Designing a minibinder against a bacterial dUTPase

The binder covers a stretch of strands, loops and a short helical segment on a bacterial deoxyuridine 5'-triphosphate nucleotidohydrolase (dUTPase). The starting design is a 72-residue minibinder with three helices.

Target sequence: MKIQMKILDEKIKGIPQYGTTGSAAIDLNACVEGDVVLKPGECKLVGTGVAIHVADPNYAALILPRSGLGHKKGLVLGNGTGLIDSDYQGELKVSCFNRSQQDIVIEPLMRFAQLVIVPVVQADFELVDDFTSDSSRGAGGFGHTGA

Starting binder sequence: GLEPIFAELDRAVVRFYREEDDESLMRALQRILPGLNAAQREQVMAELNALLDKYSEESHAQYQAEEGGAHQ

In silico complex, binder last:
């Protein structure tokens, strides 16, 4: 599928790429002018300098932490992760939380989060009086509403 | 209900932190989410966030205790 991306800041030099051909996510970069220091227990909102428009309501975007940063540095997402709706067009921002007992430094352009596109089924519900079966005997749900 | 899905998420988040296997968690989410209505997705996302919080804390504490937190 094709998803439009806007680069909102010149520090971002191109479309983020999948790490391997089998990767489910692209990396997001910290779009900051200089080092962002997170003291223990501190949470800061860090921009990525990009915006996306999924557009197709059967898909959403999801920002996940990087496992290695959580394991080795204690960097996680503040307020957790959530689905980014298909109609969202604003800058992607990451709430960064330091769960460790040491300062974490987020350097400019550091790969500090990941973006994955997930299918989400937005059903189009049809109200019926009766269901249609596989063996539909002509008495299937829709036929009944005609009478 | 959601109990089998929560068990699958638990295993995936454990692997995410203990094996640094980001891809398996993402693929699990791509499999799980399409089959859910909006209310179920909200519950699954809440569970995912609880699991990420739990296992990130456990993982970092283990790293500090064993080797990575020691600058030795």
């Amino acid at each position: 599928m094709k998803i439009q991306m806007k680069i909102l800041d010149e520090k971002i030099k191109g479309i983020p790429q999948y790490g391997t051909t089998g990767s489910a996510a692209i990396d997001l970069n910290a779009c900051v002018e200089g080092d962002v220091v997170l003291k223990p227990g501190e949470c800061k909102l860090v921009g990525t300098g990009v915006a996306i428009h999924v557009a197709d309501p059967n898909y959403a975007a999801l920002i996940l932490p990087r496992s290695g940063l959580g394991h080795k540095k204690g960097l996680v997402l503040g307020n957790g992760t959530g689905l980014i709706d298909s109609d969202y067009q604003g800058e992607l921002k990451v709430s960064c939380f330091n769960r460790s007992q040491q300062d974490i430094v987020i350097e400019p352009l550091m790969r500090f989060a990941q973006l994955v596109i997930v299918p989400v089924v937005q059903a189009d519900f049809e109200l019926v009086d009766d269901f249609t079966s596989d063996s539909s005997r002509g008495a299937g749900g829709f036929g009944h509403t005609g009478a | 209900g959601l109990e089998p899905i929560f068990a699958e998420l638990d295993r995936a988040v454990v692997r995410f932190y203990r094996e640094e296997d980001d891809e398996s968690l993402m693929r699990a989410l791509q499999r799980i989410l399409p089959g859910l209505n909006a209310a179920q997705r909200e519950q699954v996302m809440a569970e995912l966030n609880a699991l990420l919080d739990k296992y990130s804390e456990e993982s970092h504490a283990q790293y500090q205790a064993e080797e990575g937190g020691a600058h030795q």

All structures and binding effects here are estimated by computation and have yet to be tested experimentally. Each design adds mutations to the incumbent, the best binder so far, and is compared with it.

Problem: True or false: Tyr17Phe/Glu20Arg/Glu23Val/Leu52Ile binds less tightly than the incumbent.

Solution: True; predicted binding is far weaker, with no reliable placement on the target. In the incumbent, Tyr17 (first helix) and Glu20 (following loop) touch the target's Ser67–Gly70 segment, Glu23 (second helix) hydrogen-bonds to target Ala24's backbone, and Leu52 (third helix) grazes target Thr81. Valine's nonpolar side chain cannot hydrogen-bond, but no single cause is isolated.

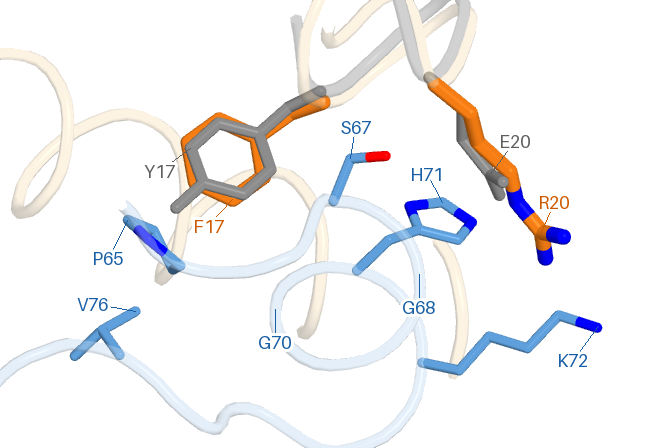
Tyr17Phe/Glu20Arg near target Ser67, Gly68 and Gly70, with old side chains gray, new ones orange and target residues blue. Throughout, dashed lines are the polar contacts of just the one model drawn; the text follows the consensus of the predictions, so the two can differ.

Problem: Would Asp22Met/Arg27Lys/Leu36Tyr/Ser56Glu be considered affinity-maturing?

Solution: No, predicted affinity erodes sharply, and the complex becomes uncertain. Binder Asp22, in the second helix, normally hydrogen-bonds to target Ser67 and Gln114, a role that suits methionine poorly. Arg27 and Ser56 normally bond to target Gly22 and Arg99 respectively, while loop residue Leu36 brushes target Val121. Disrupted polar contacts are a plausible cause.

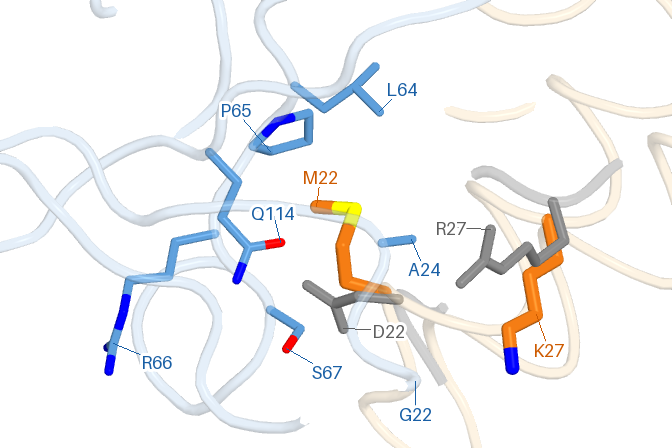
Asp22Met/Arg27Lys near target Gly22, Ala24, Ser67 and Gln114.

Problem: Rate Asn49Asp/His60Leu as positive, negative or null for affinity.

Solution: Negative, the prediction says. On the binder's third helix, Asp49 keeps asparagine's contacts and adds a hydrogen bond to target Thr81. Leu60 still lies against target Lys73, Gly74 and Ser100 and reaches Arg99, but loses histidine's bond to the backbone of target His71. That loss or the new charge may be responsible.

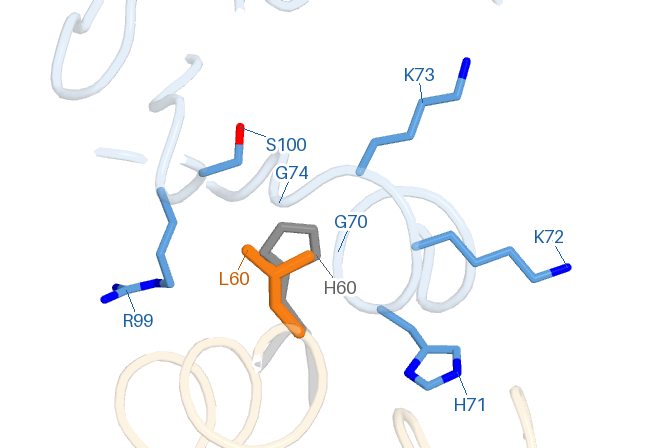
His60Leu among target His71, Lys73, Gly74, Arg99 and Ser100.

Problem: Could Leu52Val cost the binder some of its grip?

Solution: Yes, the modelled grip loosens greatly. This third-helix position merely trades a faint contact with target Thr81 for one with Pro65, which explains little. However, binder Gln30 also leaves target Val118 and Pro119, so the shorter, β-branched valine, less suited to helices, may alter how the binder sits.

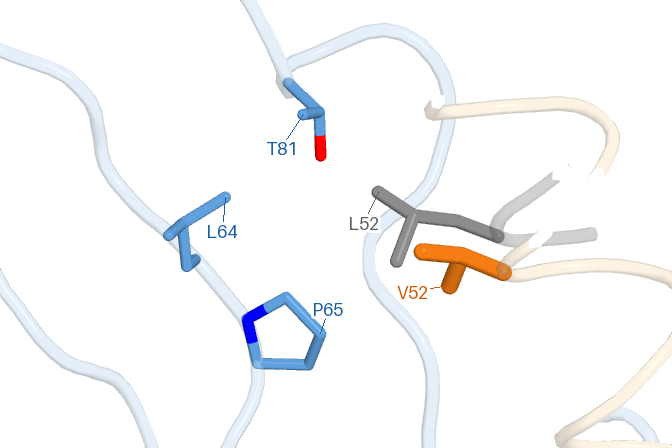
Leu52Val near target Leu64, Pro65 and Thr81.

Problem: Does Glu20Gln/Arg41Trp/Asn49Leu/Tyr63Met make the association less stable?

Solution: Yes, it is predicted to be much less stable, with no dependable binding arrangement. The incumbent's third helix bonds through Arg41 and Asn49 to the backbones of target Val121 and Thr81, and rests Tyr63 against target His71 and Lys72. Greasier replacements may suit these sites poorly, though loop residue Glu20, beside target Gly68, also loses its charge.

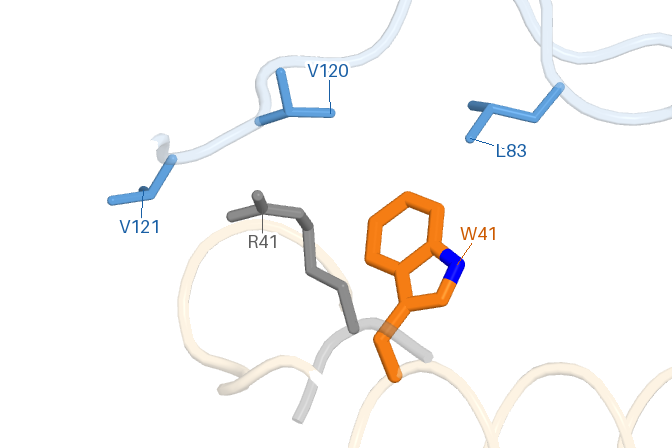
Arg41Trp near target Leu83, Val120 and Val121.

Problem: True or false: Glu47Val/Ala50Arg/Asp53Glu/Glu57Arg binds less tightly than the incumbent.

Solution: True, the model has it binding less tightly. All these mutations lie on the third helix, where positions 47 and 50 have no lasting target contact before or after. Glu53 preserves the salt bridge to target Arg99, but Arg57 replaces its own bridge with a positive charge beside that same arginine. Repulsion is the likeliest explanation.

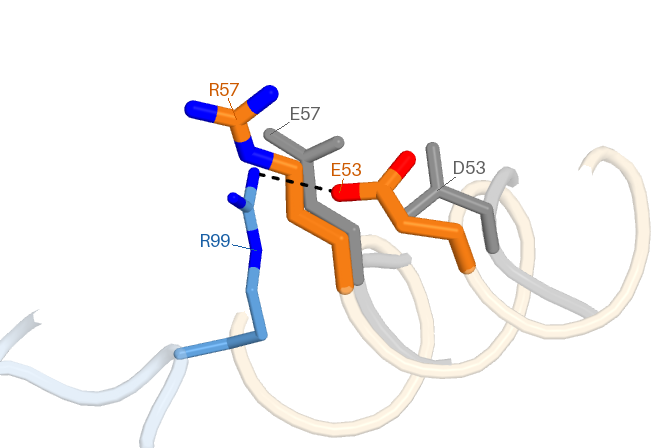
Glu57Arg/Asp53Glu beside target Arg99.

Problem: Would Leu33Phe/Asp53Glu count as affinity maturation?

Solution: No, predicted affinity stays about flat, so neither mutation is kept. On the binder's second helix, Phe33 retains target Val118 and extends to Leu62, a sensible hydrophobic match. Glu53 still pairs with target Arg99. Binder Gln30 loses target Pro119, which may offset some of the added contact.

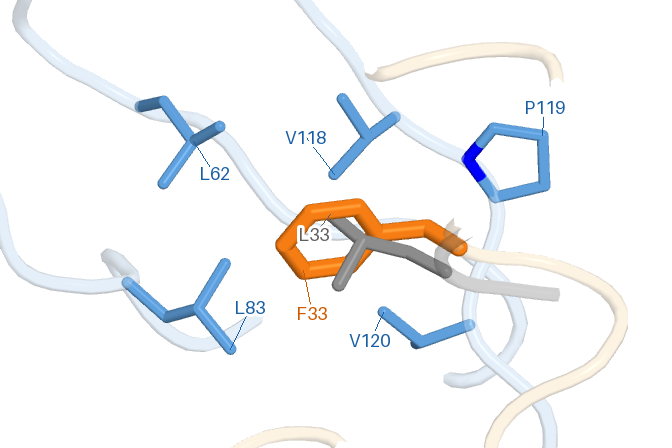
Leu33Phe near target Leu62, Leu83 and Val118.

Problem: Rate Met26Ile as positive, negative or null for affinity.

Solution: Null, by prediction, and the incumbent stays. From the second helix, flexible Met26 spreads over target Ala24, Ala25, Leu64, Gln114 and Val116. The more compact isoleucine keeps only Ala24 and Val116, suggesting that methionine's extra reach is dispensable.

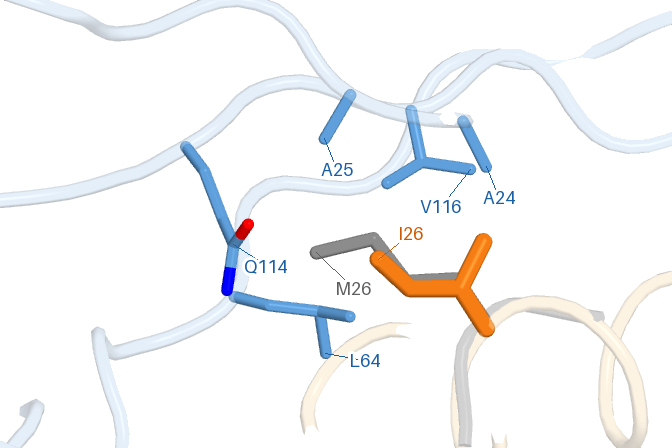
Met26Ile among target Ala24, Ala25, Leu64, Gln114 and Val116.

Problem: Could Leu33Phe/Ser59Phe weaken the binder's hold?

Solution: No, the predicted hold tightens, and this design becomes the incumbent. Binder Phe33 now meets hydrophobic target Leu83 as well as Val118. On the third helix, Phe59 gives up serine's hydrogen bonding to target His71 and only skims it, while binder Tyr17 gains contact and a backbone hydrogen bond there. Since Phe33 brought no gain alongside Glu53, the credit stays with the pair.

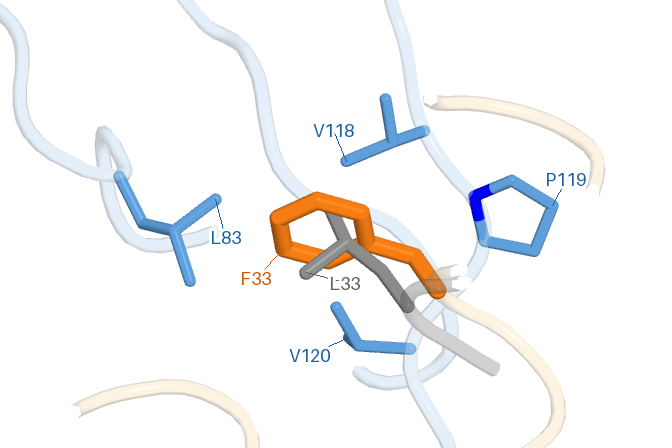
Leu33Phe near target Leu83, Val118 and Pro119.

Problem: Does Met26Trp/Asn49Leu destabilize the association?

Solution: Yes, the modelled association is less stable. Binder Trp26 hydrogen-bonds to target Gln114 but loses Ala24 and Leu64. Leu49 forfeits asparagine's bond to the target's Thr81 backbone and hardly reaches that loop. Either the bulky ring or the lost polar contact could account for the decline.

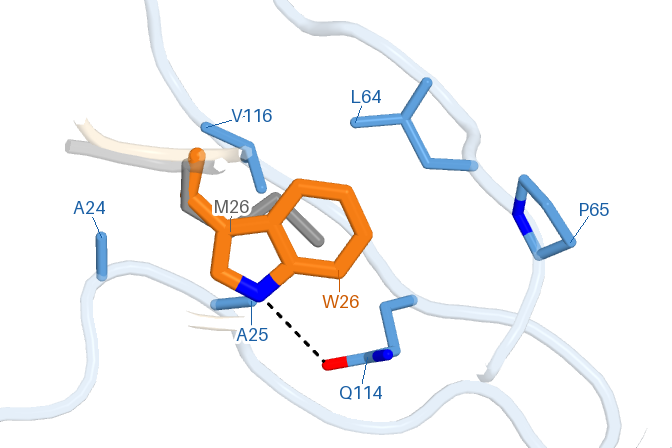
Met26Trp among target Ala24, Leu64, Gln114 and Val116.

Problem: True or false: Arg18Phe binds less tightly than the incumbent.

Solution: True, and the predicted drop is large. Arg18, on the first helix, only brushes target His71, and phenylalanine makes no sustained contact. Its neighbors shift, though: binder Tyr17 leaves target Ser67 and Gly70, and binder Phe16 moves its backbone hydrogen bond from Ser67 to His71. The hydrophobic ring apparently unsettles this end of the helix.

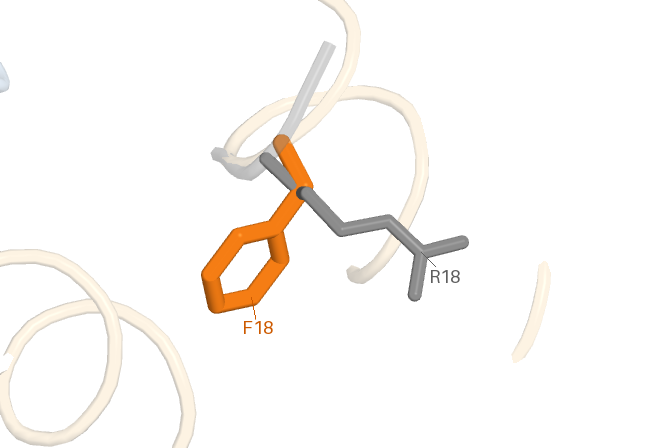
Arg18Phe, with no target residue close enough to be drawn.

Problem: Is Phe16Trp/Arg18Ala/Gln30Glu/Leu52Pro an affinity-maturing change?

Solution: No, computed affinity falls steeply, and the binder's position is in doubt. In the incumbent, Phe16 and Leu52 both lean on target Pro65, Arg18 skims target His71, and Gln30 bonds to target Ile117's backbone. Proline probably distorts the third helix, although a larger ring at 16, a shortened side chain at 18 or a charge at 30 could also hurt.

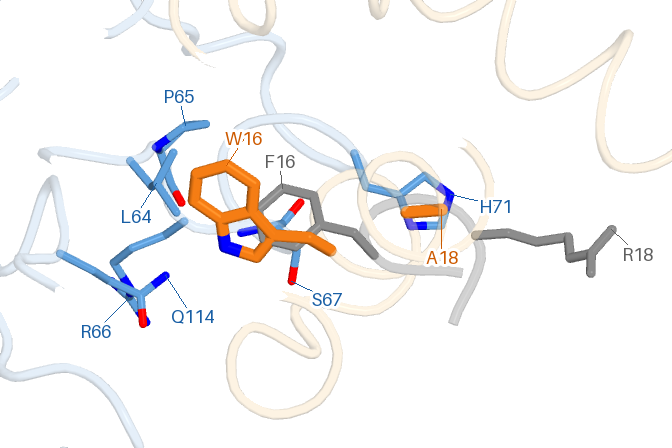
Phe16Trp/Arg18Ala laid onto the earlier design's pose, near target Pro65, Ser67 and His71.

Problem: Rate Met26Ile, now alongside Phe33 and Phe59, as positive, negative or null for affinity.

Solution: Positive in this prediction, so it joins the incumbent. Binder Ile26 again keeps only target Ala24 and Val116 from methionine's wider patch, and some neighboring contacts vanish. The contacts do not explain the gain, but a mutation's value evidently can depend on the rest of the binder.

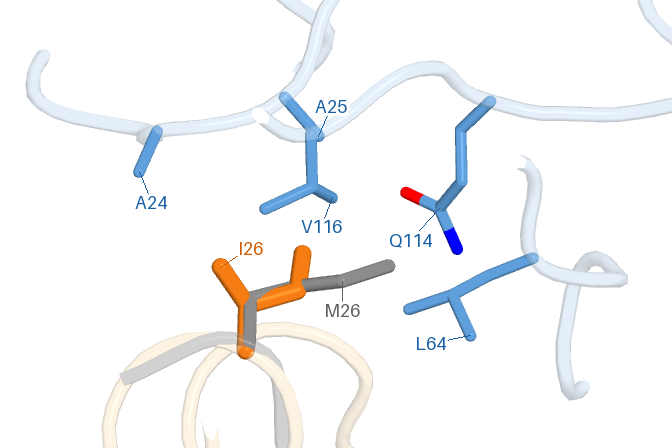
Met26Ile near target Ala24, Leu64 and Val116.

Problem: Could Glu20Pro/Ile26Ala cost the binder some grip?

Solution: Yes, the predicted grip is far looser. By now, binder loop residue Glu20 hydrogen-bonds to target His71 and forms a salt bridge with Lys72. Proline loses both, touching only target Ser67 and Gly68. Ala26 keeps isoleucine's partners but offers less hydrophobic surface, so both mutations may contribute.

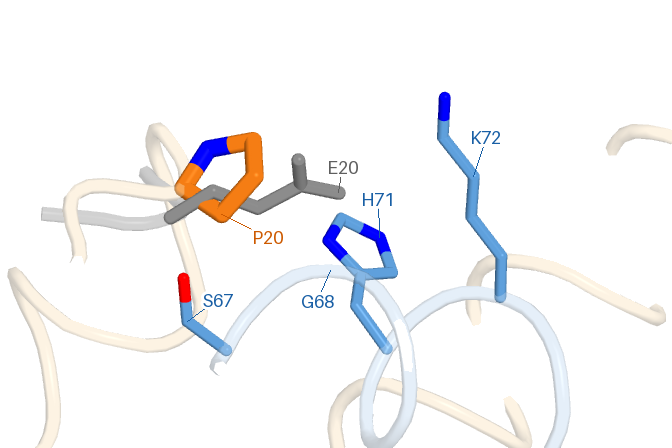
Glu20Pro near target Ser67, Gly68, His71 and Lys72.

Problem: Does Phe16Asn/Glu20His/His60Tyr/Tyr63Phe make the complex less stable?

Solution: Yes, modelled stability drops severely, and no trustworthy complex emerges. The binder loses the Phe16 ring that lay along target Pro65–Ser67 and the Glu20 charge that paired with target Lys72. His60 and Tyr63, which flank target His71–Lys73, change too. Disturbing this region from both sides may be too much.

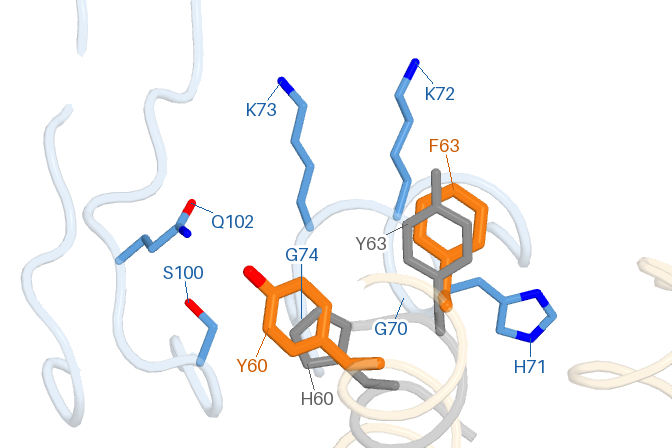
His60Tyr/Tyr63Phe near target His71, Lys72, Lys73 and Ser100.

Problem: True or false: Tyr17Phe/Glu20Lys/Glu23Lys/Leu29Tyr binds less tightly than the incumbent.

Solution: True; it is expected to bind far less tightly, and its placement is unresolved. Lys20 puts a positive charge where glutamate paired with target Lys72, a likely penalty. The binder also loses Tyr17's hydroxyl near target Gly70, reverses Glu23's charge near target Ser23, and enlarges Leu29 against target Leu64, so the cause is uncertain.

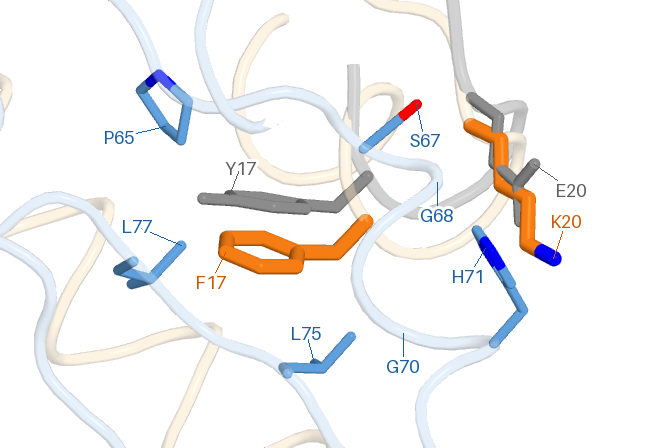
Glu20Lys/Tyr17Phe near target Ser67, Gly68, Gly70 and His71.

Problem: Would Pro34Gly/Arg41Tyr/Met45Leu/Ala50Arg mature affinity?

Solution: Yes, predicted affinity improves, and all these mutations are carried forward. Second-helix Gly34 largely releases target Pro119. On the third helix, Tyr41 keeps target Val120 but drops the Val121 hydrogen bond, Leu45 narrows methionine's contacts to target Leu83, and Arg50 stays clear of the target. Meanwhile binder Phe33 shifts from target Leu83 to Leu62, and Leu48 and Asn49 make new contacts with target Thr81. The hydrophobic patch may fit better, but no mutation can be singled out.

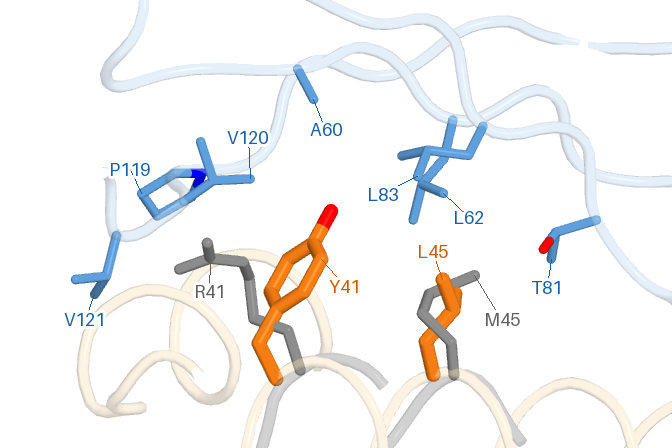
Met45Leu/Arg41Tyr near target Leu62, Leu83, Val120 and Val121.

Problem: Rate Tyr17Glu/Tyr41Leu/Phe59Gln/Tyr63Leu as positive, negative or null for affinity.

Solution: Strongly negative, as modelled. Binder Glu17 hydrogen-bonds to target His71 but loses tyrosine's contact with Ser67 and Gly70, and Leu63 keeps target Lys72 while losing His71. Leu41 adds target Leu83 and Gln59 sits closer to His71, yet these gains fall short. Removing so much aromatic surface probably costs more than they return.

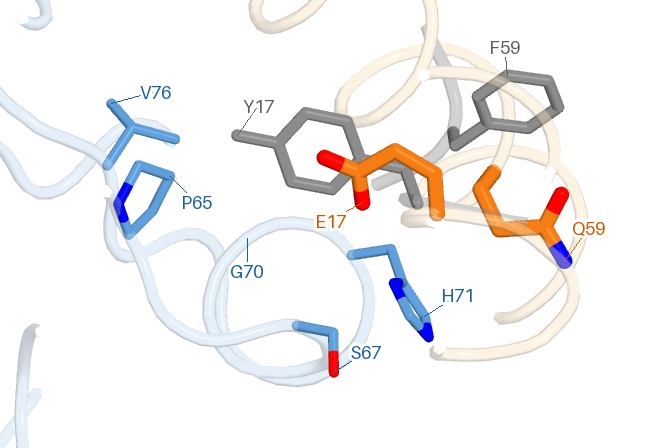
Tyr17Glu/Phe59Gln near target Ser67, Gly70 and His71.

The best design overall carries Met26Ile/Leu33Phe/Pro34Gly/Arg41Tyr/Met45Leu/Ala50Arg/Ser59Phe. It is predicted to bind far better than the starting design, through a confidently modelled interface.

Final binder sequence: GLEPIFAELDRAVVRFYREEDDESLIRALQRIFGGLNAAQYEQVLAELNRLLDKYSEEFHAQYQAEEGGAHQ

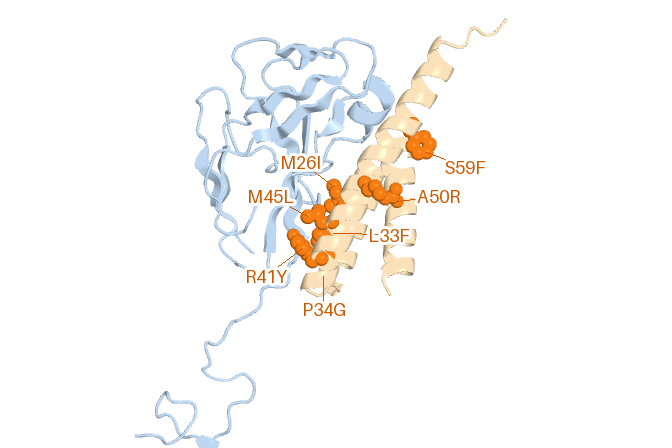
The whole final complex, with the target pale blue, the binder pale orange and side chains that differ from the start as orange spheres.

On the target's hydrophobic surface, the predictions favor nonpolar or aromatic binder residues: Ile26 at Ala24 and Val116, Phe33 at Leu62 and Val118, Tyr41 at Val120, and Leu45 at Leu83. Around target Pro65–Lys72, they favor keeping the binder's Phe16, Tyr17 and Tyr63 rings and Leu52, with Phe59 at the margin.

The favored polar contacts pair binder Glu20 with target His71 and Lys72, and acidic binder residues 53 and 57 with target Arg99. Hydrogen bonds also run from binder Asp22 to target Ser67 and Gln114, Gln30 to Ile117, Asn49 to Thr81, and His60 to the His71 and Gly74 backbones.

The predictions disfavor positive charges facing target Lys72 or Arg99, hydrophobic replacements for binder Asp22, Asn49 or His60, and proline at binder positions 20 or 52, though all of this evidence comes from combined mutations. Leu52Val and Arg18Phe each sharply weaken predicted binding alone, so even residues that scarcely meet the target deserve care.